Designing a Minibinder Against a Eubacteriales Phage Protein

The starting design is a 65-residue minibinder with three helices. Its first two helices and the loop between them lie against an exposed strand surface of the target, a phage protein from Eubacteriales.

Target sequence: MGNKVTLIYENGEYSVSINDKLISVNKHMENAIERFTQVISDNEIIQGTSWETMMKELEDVKDSRLVIDSEYKTLTFENLKYFYSTGKVFNMESGKMQALIGGYHLFSFIVKMVEGGYITNYLDVLDFCKEILEEKVPYRTSETSLIVSDPGFNYGSAEYNFVSGKINKGATIEKASFDTFKEYVLNSIR

Starting binder sequence: MSEEEIQEMLDDLEDLVKYRAAPEDIRMIARHYLKQMTPDQRKELLRRLREILRKYGVNIPLNFQ

A model of the two together, with the target as the first chain:
């Protein structure tokens, strides 16, 4: 049971797809290759990663709001639910799909950052991620950060570190709110 | 609510049905969609959802309050 991950260059744009479903579009070759590589790595972890391995990676989470359903292979954190079978994250209070790509990684990032006290309004973070995805702008998470890639940034990407409270614009790093980061990203990609 | 938004909701519901999500999760998501709709939109969503359930051979009660 494998996935097809595709990178296509057409009409000046690089498109990355999983099983013929579009997940990102980039105008820069280097950003597109980085995204393609990240998708393959994440997809191999998700597709080659058993439910058991996800349980192992989450075993250190002590927050009782994390609920695991092994019958349906779902992970629940308050109103957020990750569905292993689809790879998607939903807000179960609104029915809104919050993440399509790397849904487990985004879900686990949110859980860990909220447990650590670095994110309080995590729906704001999720809504932003969905907004930039609708603009066809790729994002990824690291252990501490949300990273957004787009040719509109002077250095190809921007990062918000939730632990340090800093925006990394490449040439500069400055202390700022997540709201300031959101405005910077939205102004740069429009 | 726009037709485009309704179609996105139906696509998400179809994926959940196709991949056998828990019936209560499907019902919960559908209920929240219906709360955002006019009576005419609700009738159409329920009609389309019944078609989806039939397509995948899934039996989920659609009697929402």
């Amino acid at each position: 049971m494998g996935n097809k991950v595709t990178l296509i260059y057409e009409n000046g744009e690089y498109s990355v797809s999983i099983n013929d479903k579009l997940i990102s579009v980039n105008k820069h070759m280097e950003n597109a290759i980085e995204r393609f590589t990240q998708v393959i790595s994440d997809n191999e972890i998700i597709q080659g990663t058993s439910w058991e391995t996800m349980m192992k990676e989450l075993e250190d989470v002590k927050d009782s709001r994390l609920v695991i359903d092994s019958e349906y292979k779902t992970l629940t954190f308050e109103n957020l639910k990750y569905f292993y079978s689809t790879g998607k994250v939903f807000n179960m209070e609104s029915g809104k799909m919050q993440a399509l790509i790397g849904g487990y990684h985004l879900f686990s990032f949110i859980v860990k950052m909220v447990e650590g006290g670095y994110i309080t309004n995590y729906l704001d973070v999720l809504d932003f991620c969905k907004e930039i995805l609708e603009e066809k702008v790729p994002y990824r998470t690291s252990e501490t950060s949300l990273i957004v890639s787009d040719p509109g940034f002077n250095y190809g990407s921007a990062e918000y570190n939730f632990v340090s409270g800093k925006i990394n614009k490449g040439a500069t790093i400055e202390k700022a709110s997540f709201d300031t980061f959101k405005e910077y990203v939205l102004n740069s990609i429009r | 609510m726009s037709e485009e938004e309704i179609q996105e909701m139906l696509d998400d519901l179809e994926d959940l049905v196709k991949y056998r999500a828990a019936p209560e999760d499907i019902r919960m998501i559908a209920r929240h969609y219906l709360k955002q709709m006019t009576p005419d939109q609700r009738k159409e969503l329920l009609r389309r959802l019944r078609e989806i359930l039939r397509k995948y051979g899934v039996n989920i009660p659609l009697n929402f309050q």

All structures and binding effects described here are predicted by computation rather than measured in the laboratory.

Binder residues L16, A21, M28 and I29 cover a hydrophobic patch formed by target F83, F90 and M92. Around it, binder D12 and D15 form salt bridges with target K88, and binder D25 pairs with target K81. Substitutions always refer to the binder, and target residues are labelled as such. Each design is compared with the parent sequence, the best one found up to that point.

The first design combines L10I in helix 1 with M28R in helix 2, and is expected to enhance affinity. Position 10 makes no lasting target contact with either side chain. R28 keeps methionine's packing against target M92 and adds a hydrogen bond to its backbone, a plausible source of the gain. Both substitutions enter the parent sequence.

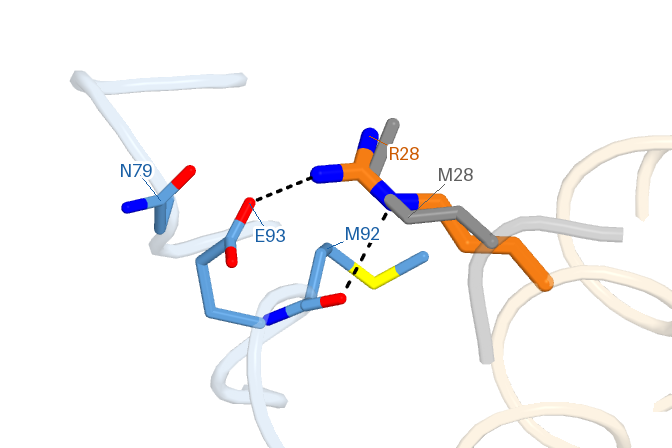
M28R beside target N79, M92 and E93, with the old side chain gray, the new one orange and target residues blue. Dashes in these pictures mark polar contacts in a single prediction; the text follows the consensus of the predictions, so the two can differ.

L16I with Y33L is expected to reduce affinity sharply. L16 rests on target F83 and F90, whereas isoleucine, which branches closer to the backbone, only grazes target T86 and M97. In helix 2, leucine cannot replace tyrosine's hydrogen bond to the backbone of target G95. The binder shifts, and the parent sequence stands.

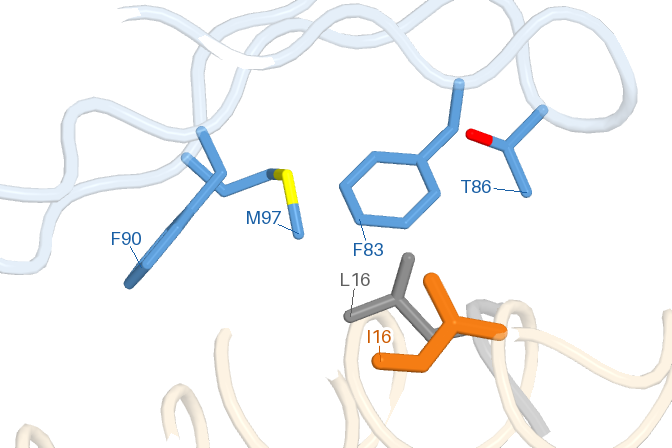
L16I with target F83, T86, F90 and M97.

R28E and I29L together are expected to reduce affinity. Glutamate loses both the packing and the hydrogen bond at target M92. L29 still touches target F90 but trades M92 and G95 for M97, and the binder moves. Neither substitution is kept.

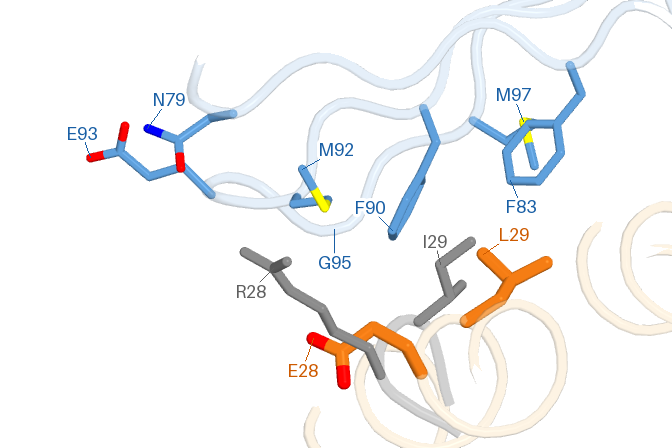
R28E and I29L near target F90, M92, E93 and M97.

The next design carries K18R in helix 1 and R20N in the adjoining loop, and enhanced affinity is expected. K18 has no stable partner, but arginine forms a salt bridge with target D42 while its backbone bonds to target R35. N20 packs against target I23 and also hydrogen-bonds to R35, which a neutral amide may approach more easily than another arginine. The pair engages a helix of the target and is carried forward.

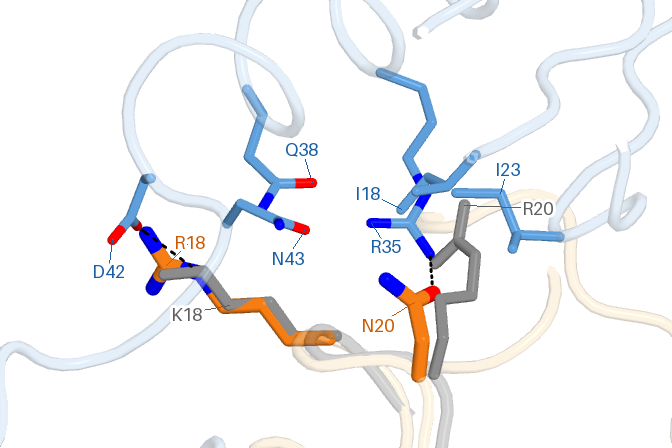
K18R and R20N near target I23, R35 and D42, with the old binder laid onto the new pose.

For Y19I with R28K, the expectation is a large reduction in affinity. Y19, at the end of helix 1, spans target D42 through I45 and T86. The shorter isoleucine reaches only target F83, S85 and T86. K28 retains packing on target M92 but loses arginine's hydrogen bond and its salt bridge to target E93. The design is set aside.

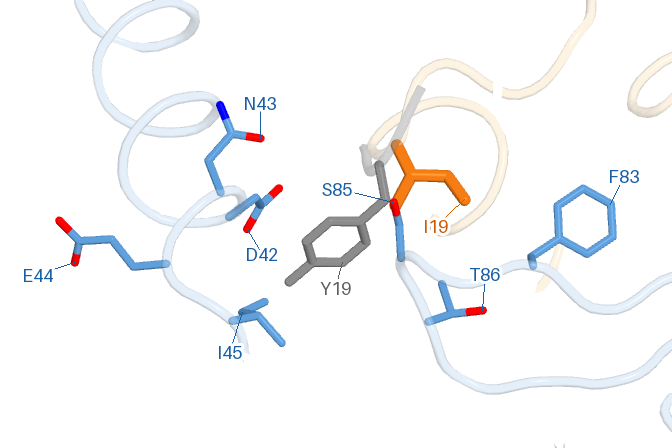
Y19I with target D42, I45, F83, S85 and T86.

Combining D12E, R28H and I29A is expected to reduce affinity greatly. E12 preserves the salt bridge to target K88, although its packing moves from target F90 to M97. H28 gives up arginine's polar contacts, and A29 no longer reaches target M92. Poorer coverage of the hydrophobic patch may contribute, and the parent sequence is retained.

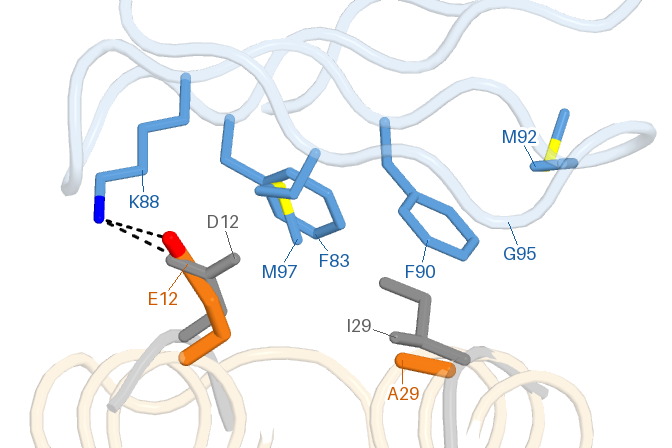
D12E and I29A near target K88, F90, M92 and M97.

V17W, I29W and H32N are together expected to reduce affinity severely, though no reliable binding pose emerges. In the parent sequence, I29 sits on target F90 and M92, and H32 bonds to the backbone of target M92 and E93. Tryptophan may be too bulky at 29, but the cause remains uncertain. All three are dropped.

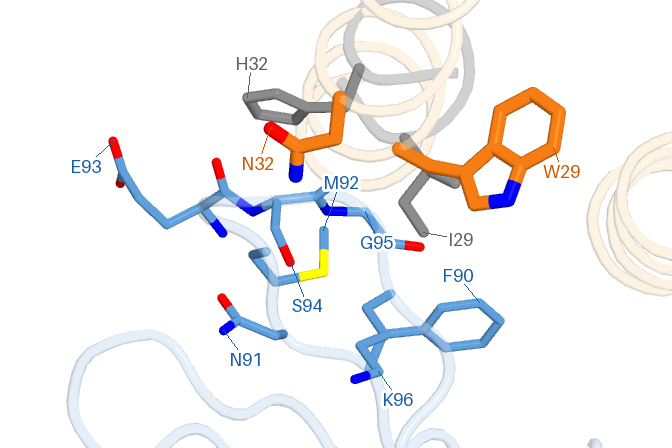
I29W and H32N laid onto the earlier pose, near target F90, M92 and E93.

With Y19F and Y33P, affinity is expected to stay about the same. F19 still contacts target D42, I45 and T86, suggesting that the ring matters more than the hydroxyl. P33 loses the bond to target G95, and R28 and H32 lose their bonds to the target backbone. New packing by I29 on target F83 and G95 may compensate. The parent sequence is unchanged.

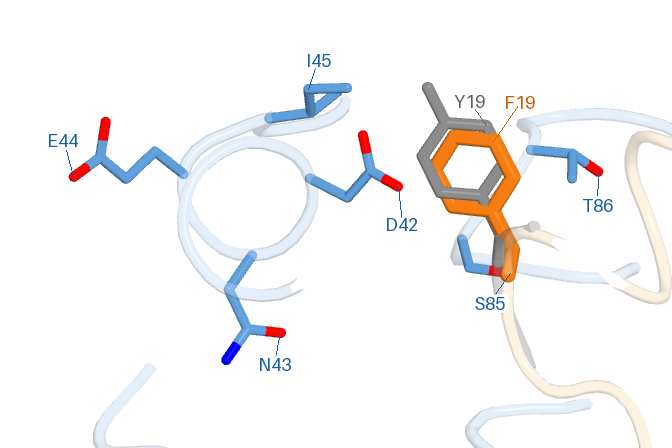
Y19F with target D42, I45, S85 and T86.

A design bearing R28M, T38S and L45F is expected to enhance affinity. The restored methionine exchanges arginine's polar contacts for packing on both target F90 and M92. Position 38, in a loop, and position 45, in helix 3, make no persistent target contact, though they could affect the binder's fold. Since the opposite change at 28 also accompanies a gain, these contacts do not settle the cause. All three are adopted.

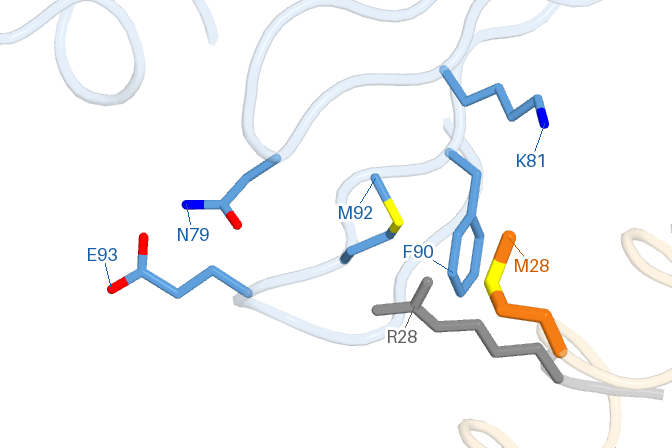
R28M beside target F90, M92 and E93.

Reduced affinity is expected from N20E with D25E. In helix 2, E25 keeps aspartate's contacts with target K81 and F83, including the salt bridge. E20 loses the hydrogen bond to target R35 despite its complementary charge, so fit may matter more than charge here. Both are discarded.

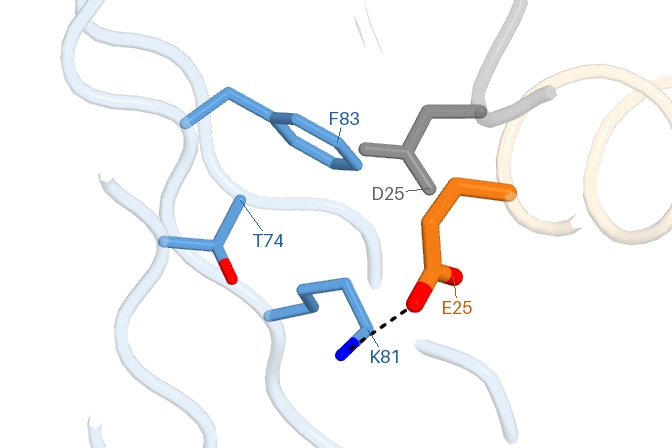
D25E with target T74, K81 and F83.

R18K paired with V58A is expected to reduce affinity markedly. R18 bonds through its backbone to target R35 and Q38, while K18 holds no steady contact. A58, in the loop after helix 3, loses valine's faint contact with target I23 and R35. The binder shifts, suggesting that positive charge alone is insufficient at 18. The parent sequence stays.

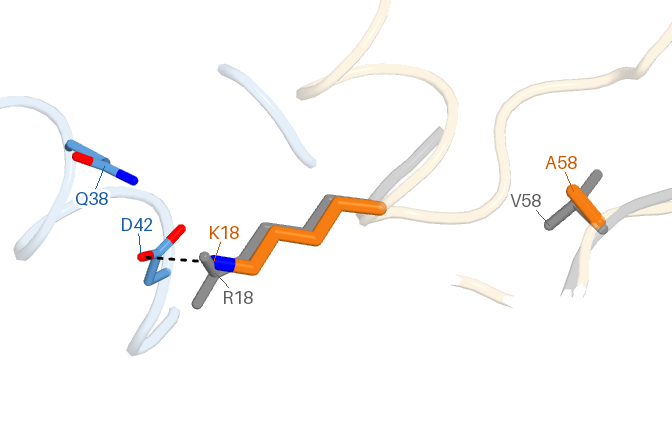
R18K and V58A with target Q38 and D42, the old binder laid onto the new pose.

Introducing A21Y, I29V and Y56Q is expected to enhance affinity. Where the loop alanine scarcely meets the target, Y21 packs against target Y72, T74 and F83 and hydrogen-bonds to target S85 and the backbone of Y84 and S85. V29 keeps contact with target F83 and F90. In helix 3, Q56 adds a side-chain bond to target R35 and a backbone bond to target S24. The individual contributions are unresolved, and all three join the parent sequence.

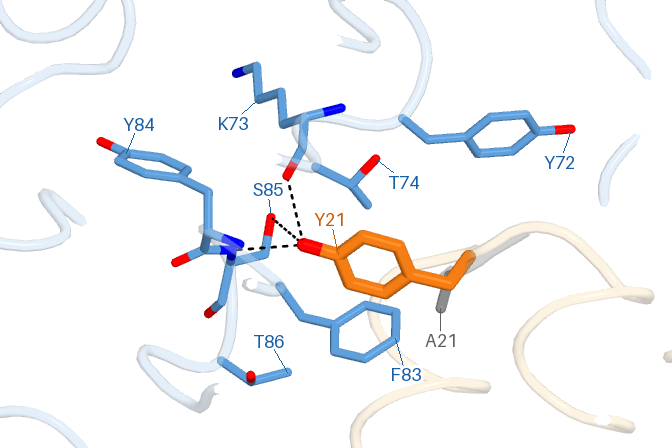
A21Y among target Y72, T74, F83, Y84 and S85.

Y21E with A22F is expected to reduce affinity. Glutamate still touches target F83 and bonds to S85, but loses the ring's packing on target Y72 and T74. F22 contacts target Y72 just as alanine does, so its bulk brings no new partner. Neither is retained.

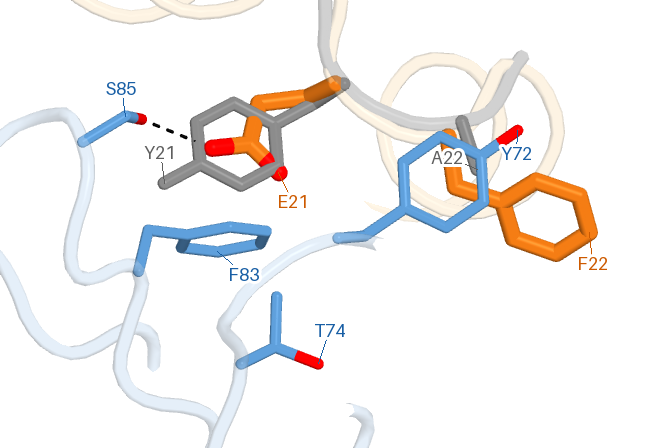
Y21E and A22F near target Y72, F83 and S85, with the old binder laid onto the new pose.

A steep reduction in affinity is expected for A22V with Y33L, although the complex cannot be modelled with confidence. In the parent sequence, A22 lies against target Y72 and Y33 against target F90. Disturbing either contact could be responsible, and the design is abandoned.

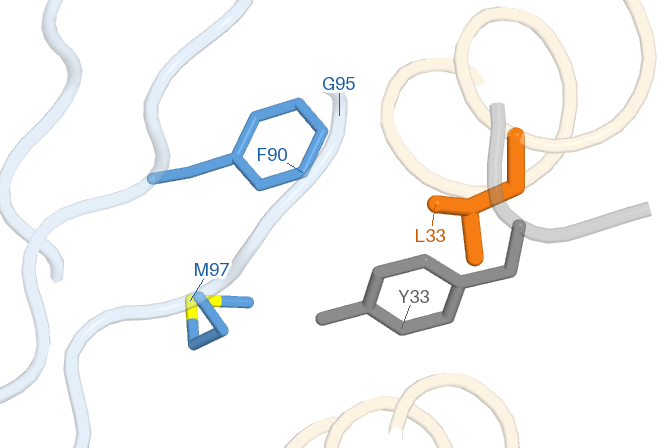
Y33L with target F90, G95 and M97.

The combination of R18V, Y21E and M28S is expected to reduce affinity strongly. Valine cannot form the salt bridge to target D42, E21 retains only target F83, and the small, polar S28 leaves target F90 and M92. With separate parts of the interface disrupted, the binder moves. The parent sequence is kept.

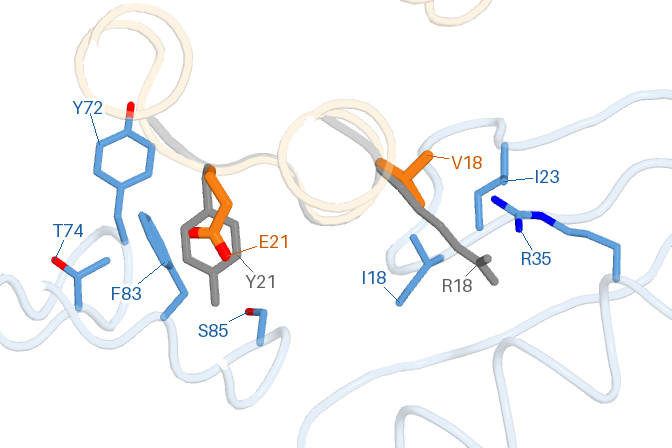
R18V and Y21E near target I23, R35, Y72 and F83, with the old binder laid onto the new pose.

Y21W and G57L are jointly expected to reduce affinity substantially. Tryptophan leaves the tyrosine site for target K21, L22 and I23, perhaps because it is too large. L57 touches target N26 but loses the backbone-to-backbone hydrogen bond with target V25, which may depend on glycine's flexibility in this loop. Neither is adopted.

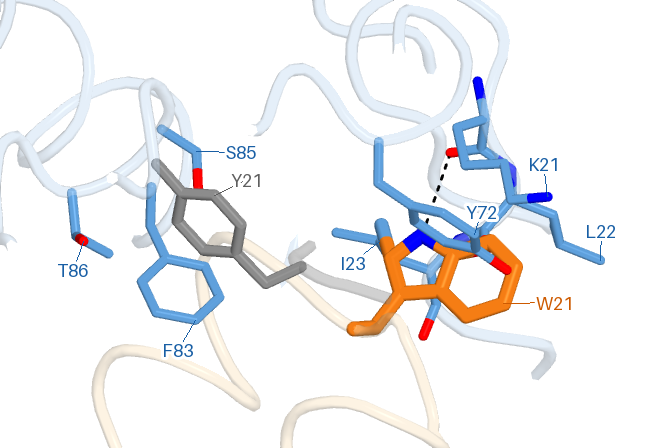
Y21W with target K21, L22, I23, Y72 and F83.

With R18E, D25W and Q56W, greatly reduced affinity is expected. E18 loses the pairing with target D42, whose charge it now shares. W25 spreads toward target D69, Y72 and T74 but forfeits the salt bridge to K81. W56 loses the bonds to target S24 and R35, and the pose changes. The parent sequence stands.

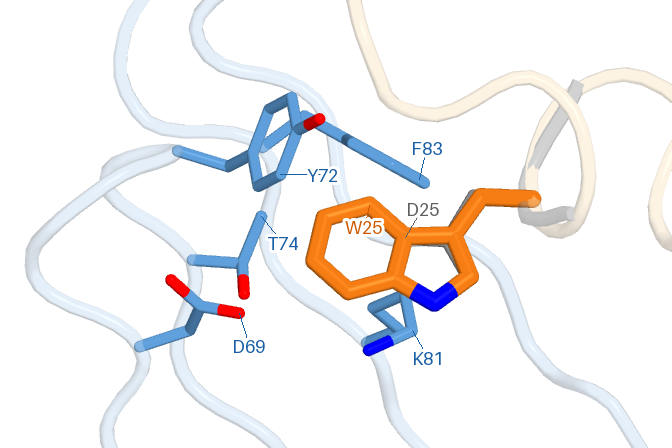
D25W among target D69, Y72, T74, K81 and F83.

A22V combined with R54L is expected to reduce affinity drastically, again without a dependable pose. R54, in helix 3, bonds to target N26 through its backbone, which leucine could in principle also do. Both designs containing V22 lack a clear pose, hinting that a branched residue fits poorly beside target Y72, but neither isolates it. The pair is dropped.

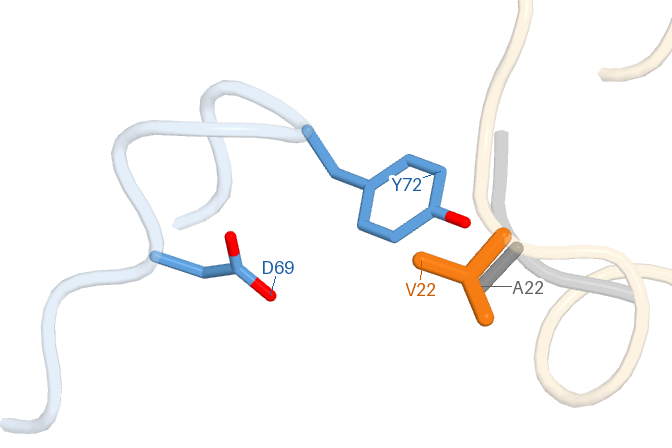
A22V laid onto the earlier pose, beside target D69 and Y72.

The best design overall carries L10I, K18R, R20N, A21Y, I29V, T38S, L45F and Y56Q. Its interface is modelled with confidence, and its predicted affinity is far higher than that of the starting design.

Final binder sequence: MSEEEIQEMIDDLEDLVRYNYAPEDIRMVARHYLKQMSPDQRKEFLRRLREILRKQGVNIPLNFQ

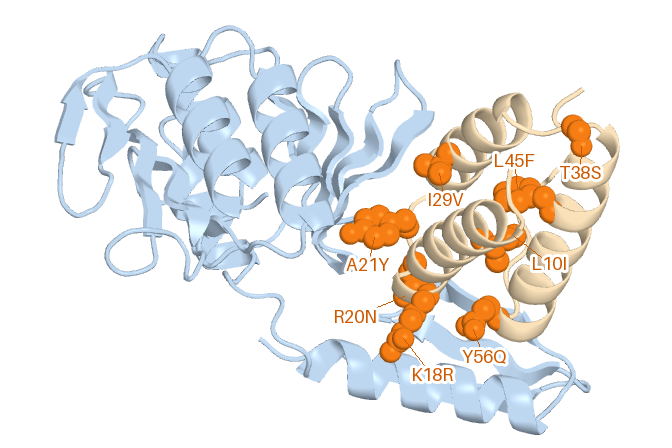
The final complex, with the target pale blue, the binder pale orange and side chains that differ from the start as orange spheres.

For this target, the predictions favor hydrophobic side chains over target F83, F90 and M92: leucine at binder position 16, methionine at 28 (where arginine also serves), and valine or isoleucine at 29. They favor an aromatic ring at 19, tyrosine at 21 and alanine at 22. Around this core, binder D12, D15 and D25 meet target K88 and K81, R18 meets target D42, N20 and Q56 bond to target R35, and G57 pairs with the backbone of target V25.

Because every design changes several positions, the cautions are inferences. The predictions argue against replacing R18, even with lysine, and against acidic residues at 20, 21 or 28. They also disfavor isoleucine at 16 or 19, valine at 22, leucine at 33, and tryptophan at 21, 25, 29 or 56.